# A Minibinder for a Bacterial DUF1667 Protein

The binder covers a mixed surface on its target, a bacterial DUF1667 domain-containing protein. Strands, loops and a helical stretch meet here, placing nonpolar side chains close to positively charged arginines.

Target sequence: MRKEITCIGCPMGCRMTAEVEDGKILSVEGYSCNVGKKYAQEELTVPKRMVTSLVHVRGSSRPLPVRTSAPIEKSKIFDCLREIRACEITPPVKIGDVIISRVCGTQADIVATREVF

Starting binder, 78 residues: SPYELSKKYVKEIKELLKEEYKKKSDKIIDKVIKMFAFVVKYQPRSTKVNLMEMVGEYLWLNGEFEKEDKLEIIFALN

The predicted pose of the binder on its target:
Amino acid sequence: MRKEITCIGCPMGCRMTAEVEDGKILSVEGYSCNVGKKYAQEELTVPKRMVTSLVHVRGSSRPLPVRTSAPIEKSKIFDCLREIRACEITPPVKIGDVIISRVCGTQADIVATREVF
Amino acid sequence: SPYELSKKYVKEIKELLKEEYKKKSDKIIDKVIKMFAFVVKYQPRSTKVNLMEMVGEYLWLNGEFEKEDKLEIIFALN
Repeated sequence: MRKEITCIGCPMGCRMTAEVEDGKILSVEGYSCNVGKKYAQEELTVPKRMVTSLVHVRGSSRPLPVRTSAPIEKSKIFDCLREIRACEITPPVKIGDVIISRVCGTQADIVATREVF
Repeated sequence: SPYELSKKYVKEIKELLKEEYKKKSDKIIDKVIKMFAFVVKYQPRSTKVNLMEMVGEYLWLNGEFEKEDKLEIIFALN
């Protein structure tokens, strides 16, 4: 994904273009000095975390453990937990089964980490 | 050391959460939560995930899971 930002590190206000993937900077263009490059790196990095939780199982008082298939943005963790809490699965479920696809509009799925019959 | 204490806490949590007992006092729940928060800081990921599943199920069965939203986030972030 390409993003444009304006450096605020000096009076020149350089406009920069960055290629960002998965919360990491792949490249930065348009800076005139290391101050601008460092500013872009700090502004564009997005913290991500794996999420582990439990989901309701129809017909059982015991929940099923689940996790995200990949890290998700830290800012989306609460929304992710809410979506998981609103979900109910019906057995059988195998390890690795996708419980929620693209949770909270991310590229990550919620997958089962244990089986239930 | 903190690592050795965390190993002791892993064992103690597992003992307190043995499947055969169903009733827990608020004191036991609080103790488990505090010990788990310490364990999260010093144990490898595999140990934390396994223990999180045990602690999470225990809180769920005792009606405490929703009250411990902060702990659920801690489980996710560590």

Each design alters the incumbent, the best binder so far, and is compared with it. All structures, and all verdicts on whether binding rises, falls or holds steady, come from computation rather than experiment.

## 1. Position 60

Valine in place of Trp60, in the binder's third helix, is predicted to be harmful. The tryptophan lies against target Leu54, His56 and Pro63 and hydrogen-bonds to the backbone of target Ser61. The variant cannot be placed reliably, but valine is probably too small to cover this patch. Trp60 stays.

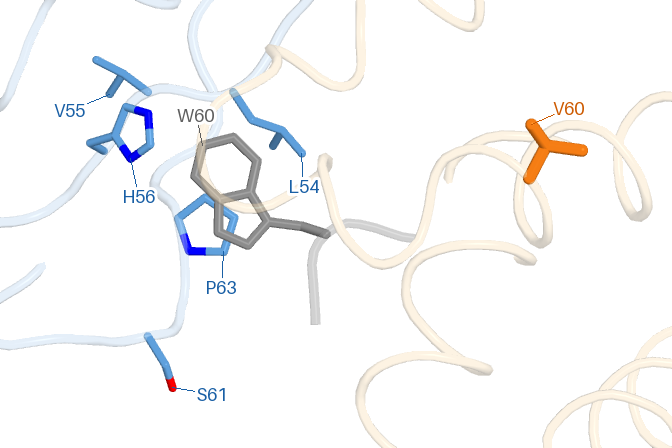
Valine (orange) in place of Trp60 (gray), overlaid on the incumbent's pose, with target Leu54, Val55, His56, Ser61 and Pro63 in blue. Each close-up shows one of several predicted models, with close polar atoms joined by dashes; the discussion ignores those that don't recur across predictions.

## 2. Position 19

Arginine in place of Glu19, in the first helix, is expected to hurt. The glutamate forms a salt bridge with target Arg62. No dependable model of the new complex emerges, though reversing the charge plausibly turns attraction into repulsion. The incumbent stands.

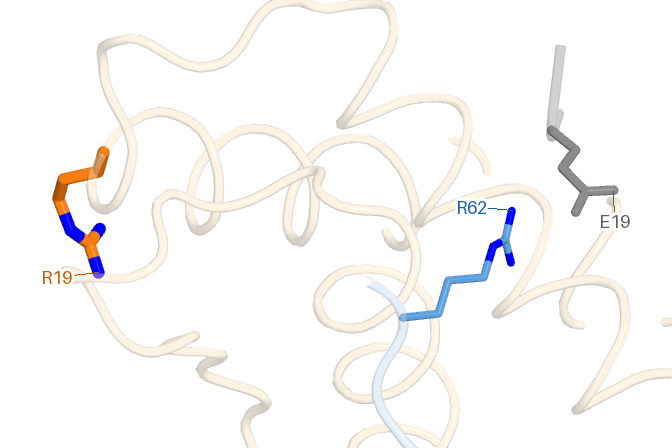
Arginine in place of Glu19, overlaid on the incumbent's pose beside target Arg62.

## 3. Position 69

Leucine in place of Asp69, in the fourth helix, brings a large predicted gain. A salt bridge with target Arg85 gives way to nonpolar contact with target Leu81. Arg85 finds other partners in binder Trp60 and Glu68, and Glu68 also meets target Leu54. Meanwhile, binder Phe65 leaves Leu54, and binder Glu53 loses its hydrogen bond to target Thr113.

Covering Leu81 seems to be worth more than a salt bridge that a neighbor can supply. This design becomes the incumbent.

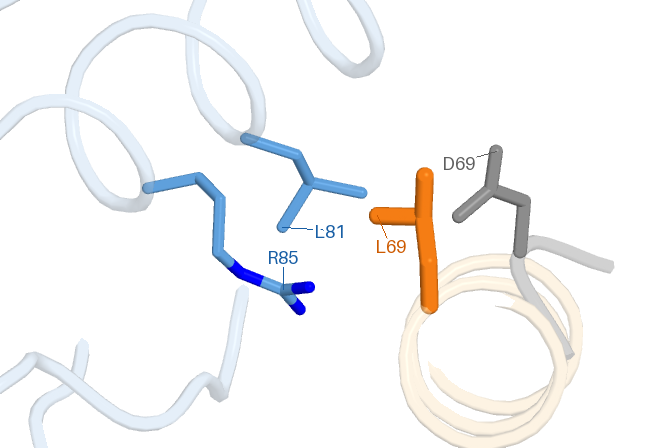
Leucine in place of Asp69, with target Leu81 and Arg85.

## 4. Position 75

Methionine in place of Phe75, in the fourth helix, is predicted to boost binding. The phenylalanine rests on target Thr52, whereas methionine makes no lasting contact. Binder Arg45 now hydrogen-bonds to Thr52, and binder Glu20 pairs with target Arg62. The benefit may be indirect, with removal of the ring opening Thr52 to a polar partner. Met75 is carried forward.

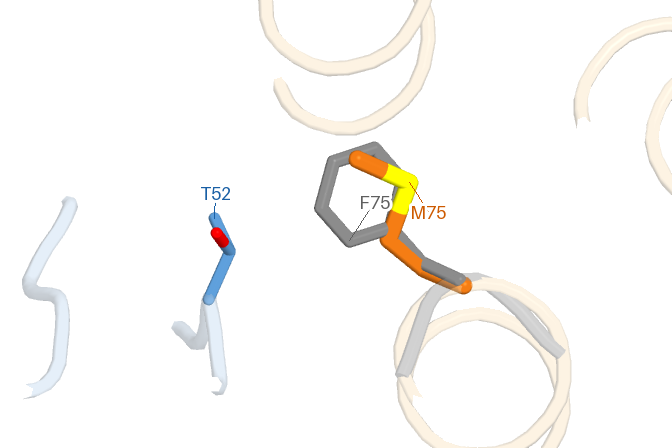
Methionine in place of Phe75, with target Thr52.

## 5. Position 20

Leucine in place of Glu20, in the first helix, is predicted to be harmless. The salt bridge with target Arg62 disappears, leucine finds no steady partner, and binder Glu57 stops packing against that arginine. Glu57 still offers Arg62 a negative charge, which may make Glu20 dispensable. The incumbent is kept.

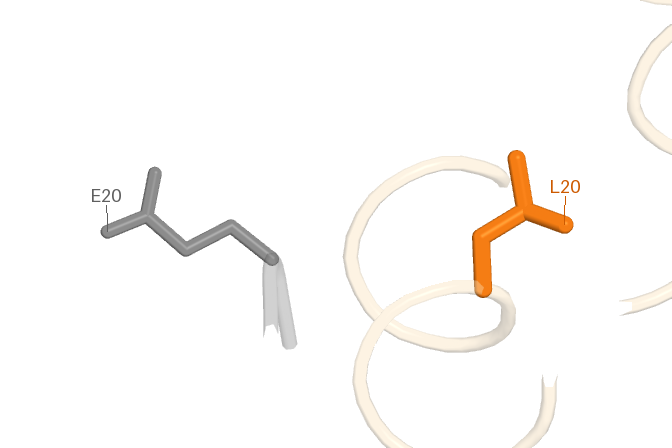
Leucine in place of Glu20, with the incumbent overlaid on the new pose and no target residue near enough to draw.

## 6. Positions 20 and 68

Proline in place of Glu20, together with serine in place of Glu68 in the fourth helix, leaves predicted binding about the same. The glutamates' respective salt bridges to target Arg62 and Arg85 are lost, and the short serine only grazes target Leu54 and Arg85. Binder Arg45 leaves target Met50, while binder Trp60 and Glu72 lose hydrogen bonds to the target backbone. The contacts do not explain why these losses are tolerated. Neither substitution is retained.

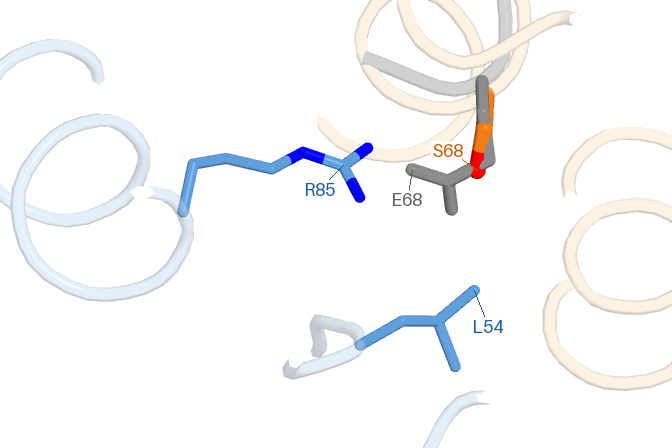
Serine in place of Glu68, with target Leu54 and Arg85.

## 7. Position 60

Tyrosine in place of Trp60 is a predicted loss. The smaller ring still meets target Leu54, His56 and Pro63, and it adds a hydrogen bond to His56. However, it misses target Val55, Arg85 and the Ser61 backbone, and binder Glu20 loses its salt bridge. Taken with the valine result, this suggests that the site favors the full breadth of tryptophan, which stays.

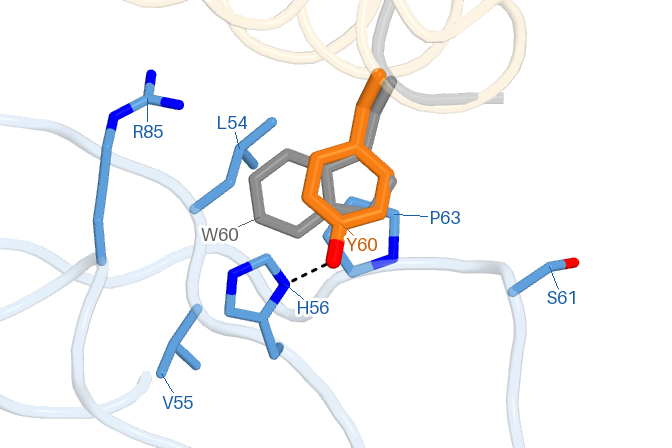
Tyrosine in place of Trp60, with target Leu54, Val55, His56, Ser61, Pro63 and Arg85.

## 8. Position 45

Phenylalanine in place of Arg45, in the third helix, is predicted to diminish binding. Arginine lies against target Met50 and hydrogen-bonds to target Thr52. Phenylalanine does neither, and packing between binder Glu57 and target Arg62 also lapses. A flexible chain with a polar tip apparently suits this spot better than a rigid ring. Arg45 remains.

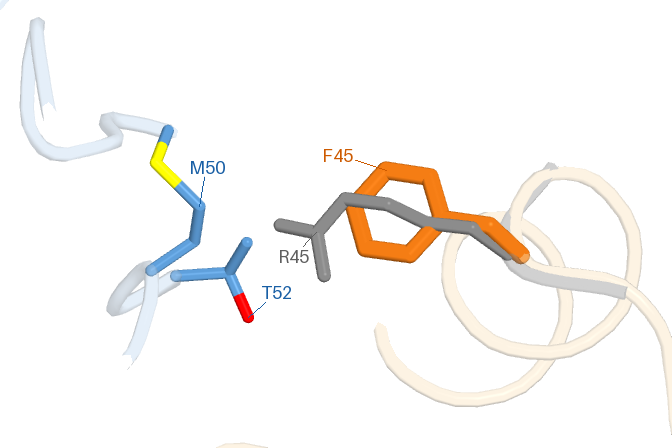
Phenylalanine in place of Arg45, with target Met50 and Thr52.

## 9. Position 68

Leucine in place of Glu68 is expected neither to help nor to hurt. Leucine touches target Leu54 and Arg85 but cannot form glutamate's salt bridge to the latter. Binder Leu69 gains contact with target Phe78, while binder Glu20 and Glu57 lose contacts with target Arg62, and binder Glu72 loses its hydrogen bond to the Leu54 backbone. New nonpolar packing may roughly offset these losses. The incumbent holds.

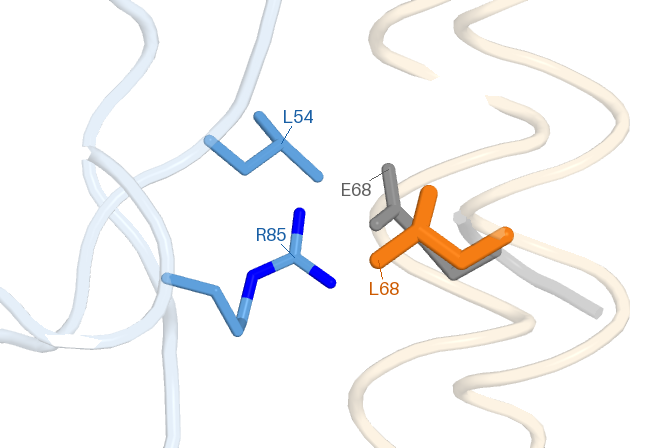
Leucine in place of Glu68, with target Leu54 and Arg85.

## 10. Positions 52 and 57

Glutamine in place of Met52 and isoleucine in place of Glu57, both in the third helix, are together predicted to be very harmful. In the incumbent, Met52 sits against target Thr52, while Glu57 touches target Pro63 and forms a salt bridge with target Arg62. The variant has no trustworthy bound structure. Losing the nonpolar contact, the charge pair or both could be responsible, and the design is set aside.

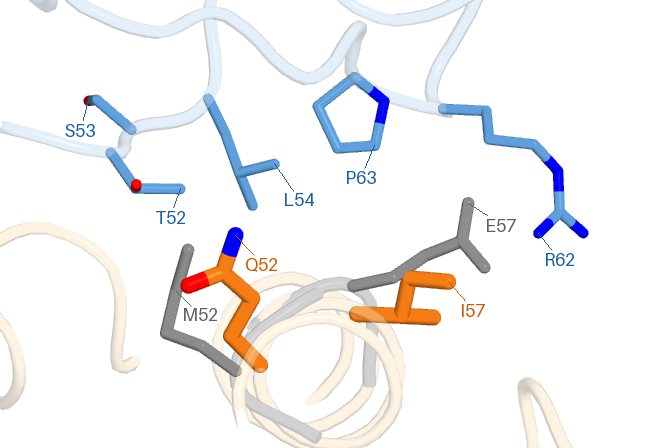
Glutamine in place of Met52 and isoleucine in place of Glu57, overlaid on the incumbent's pose with target Thr52, Ser53, Leu54, Arg62 and Pro63.

## 11. Position 21

With glutamate in place of Tyr21, in the first helix, predicted binding is essentially unchanged. Tyrosine's hydrogen bond to target Arg62 goes, as does the salt bridge from binder Glu20, and the new glutamate makes no persistent contact. These two links to Arg62 appear to matter little. Tyr21 is kept.

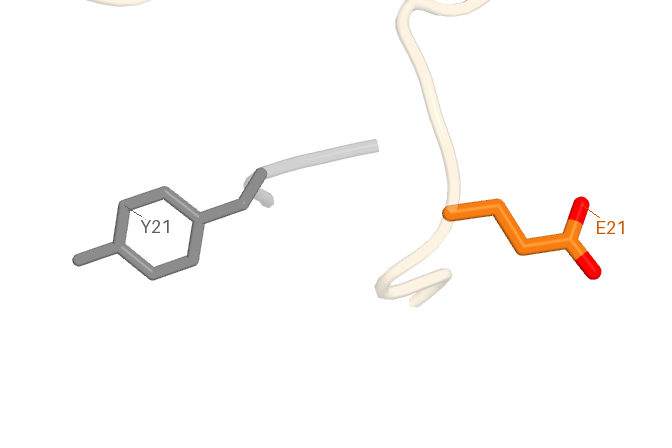
Glutamate in place of Tyr21, with the incumbent overlaid on the new pose and no target residue within drawing range.

## 12. Position 72

Arginine in place of Glu72, in the fourth helix, is expected to hurt. Glutamate hydrogen-bonds to target Ser53 and the Leu54 backbone and pairs with target Arg85. Arginine preserves the packing against target Ser53 and Leu81 but trades those polar links for a hydrogen bond to target Thr52. Binder Arg45 and Met52 lose their contacts, although binder Ile73 reaches Leu81. The longer, positive side chain probably both breaks a polar network and displaces its neighbors. Glu72 stays.

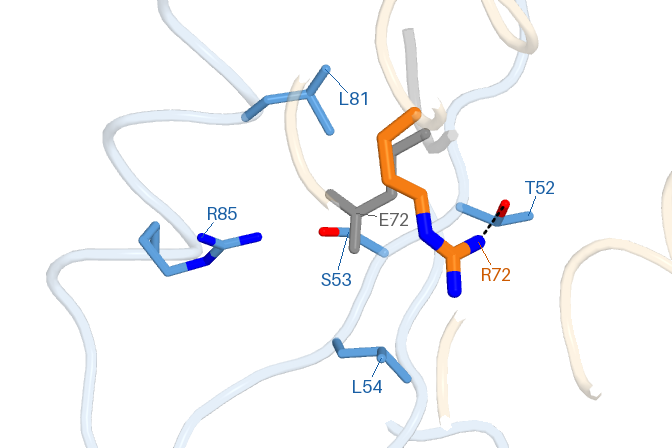
Arginine in place of Glu72, with target Thr52, Ser53, Leu54, Leu81 and Arg85.

## 13. Position 52

Asparagine in place of Met52 produces a large predicted loss. Methionine rests against target Thr52, and without it the binder cannot be positioned with confidence. Both designs with an amide here fare very poorly, suggesting a need for a nonpolar side chain. The incumbent is unchanged.

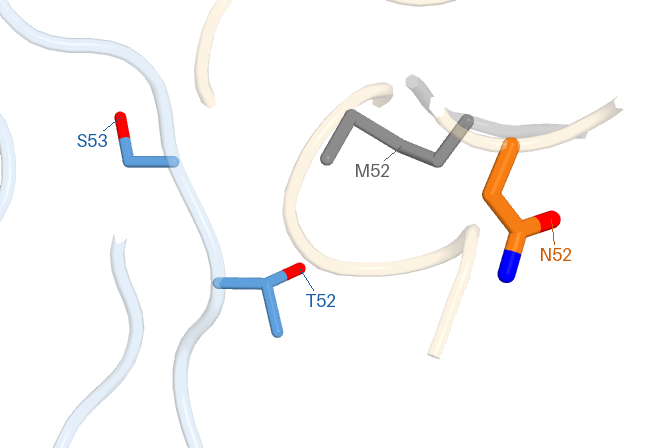
Asparagine in place of Met52, with target Thr52 and Ser53.

## 14. Position 69

Arginine in place of Leu69 is predicted to be harmless. Like leucine, it lies against target Leu81, and it adds a hydrogen bond to that residue's backbone. On the other hand, its charge sits near target Arg85, and binder Arg45 loses its hydrogen bond to target Thr52. Arginine's hydrocarbon stem may provide the packing that the original aspartate lacks. Leu69 remains.

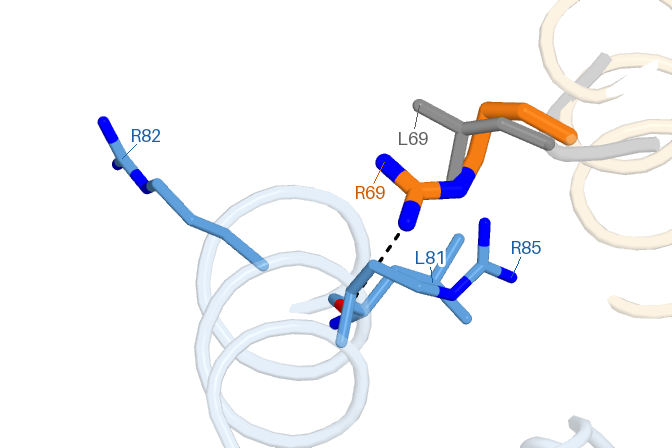
Arginine in place of Leu69, with target Leu81, Arg82 and Arg85.

## 15. Positions 20 and 68

Leucine in place of both Glu20 and Glu68 is predicted to be helpful. Their salt bridges to target Arg62 and Arg85 vanish; Leu20 has no steady partner, and Leu68 rests on target Leu54. Binder Leu69 takes over from binder Ile73 against target Phe78. Binder Glu57 loses its packing on Arg62, and binder Glu72 its hydrogen bond to the Leu54 backbone.

Each substitution alone is neutral, so the gain belongs to the pair, for reasons the contacts leave unclear. This design becomes the incumbent.

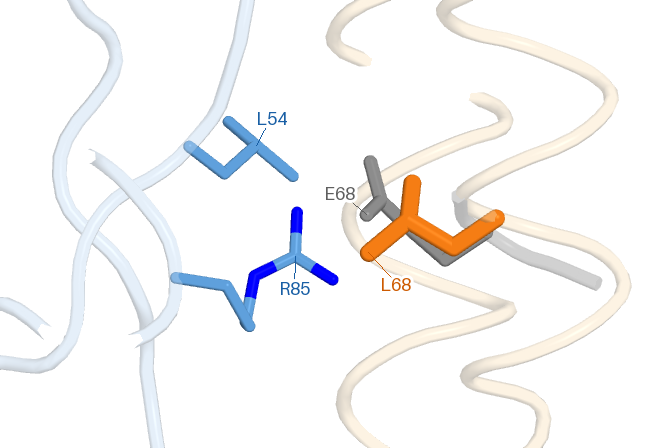
Leucine in place of Glu68 in the double substitution, with target Leu54 and Arg85.

## 16. Position 65

Isoleucine in place of Phe65, in the fourth helix, makes little predicted difference. Either side chain merely brushes target Arg85, which may explain the tolerance, although binder Leu68 does lose contact with target Leu54. Phe65 is retained.

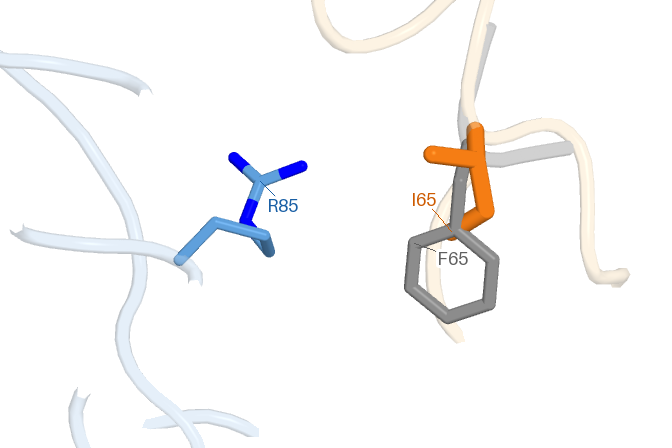
Isoleucine in place of Phe65, with target Arg85.

## 17. Positions 57 and 69

Glutamine in place of Glu57, combined with phenylalanine in place of Leu69, is expected to be neutral. The salt bridge from position 57 to target Arg62 becomes a hydrogen bond. Phenylalanine covers target Phe78 and Leu81 as leucine does, and binder Ile73 now touches both. The substitutions may each be harmless, or their effects may cancel. The incumbent stands.

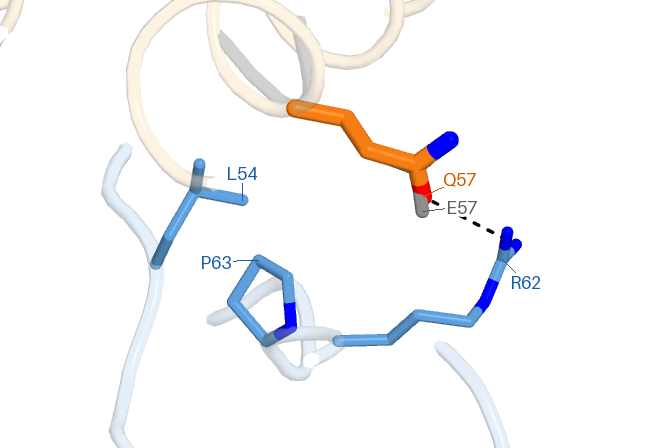
Glutamine in place of Glu57, with target Leu54, Arg62 and Pro63.

## What the target favors

The best binder is design 15, a large predicted gain over the start. It carries Leu20, Leu68, Leu69 and Met75.

Final sequence: SPYELSKKYVKEIKELLKELYKKKSDKIIDKVIKMFAFVVKYQPRSTKVNLMEMVGEYLWLNGEFEKLLKLEIIMALN

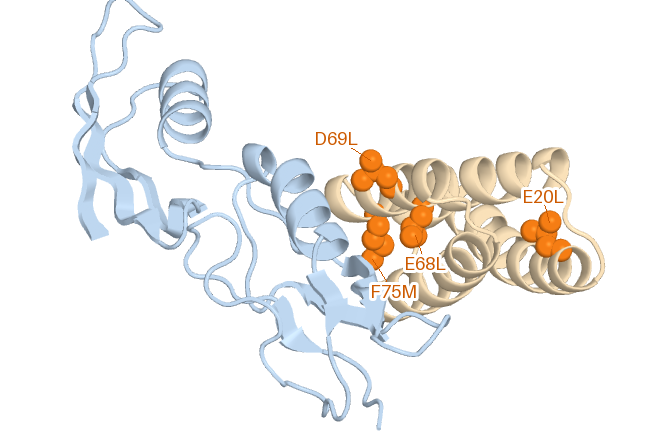
The final complex, with the target pale blue, the binder pale orange and the side chains that differ from the start as orange spheres.

The predictions favor an interface carried by the binder's third and fourth helices. On the third, they favor tryptophan at 60 across target Leu54, Val55, His56 and Pro63, methionine at 52 against target Thr52, and arginine at 45 beside target Met50 and Thr52. Position 57 appears to suit a polar partner for target Arg62.

On the fourth helix, they favor glutamate at 72 to link target Ser53 and Arg85, and a side chain at 69 large enough to cover target Leu81. Methionine is preferred to phenylalanine at 75, and leucine at 68 is expected to help when paired with leucine at 20. Binder positions 21 and 65 tolerate the substitutions tried.

The changes to avoid in the binder, according to the predictions, are a smaller residue at 60, an amide at 52, phenylalanine at 45, aspartate at 69, and arginine in place of Glu19 or Glu72.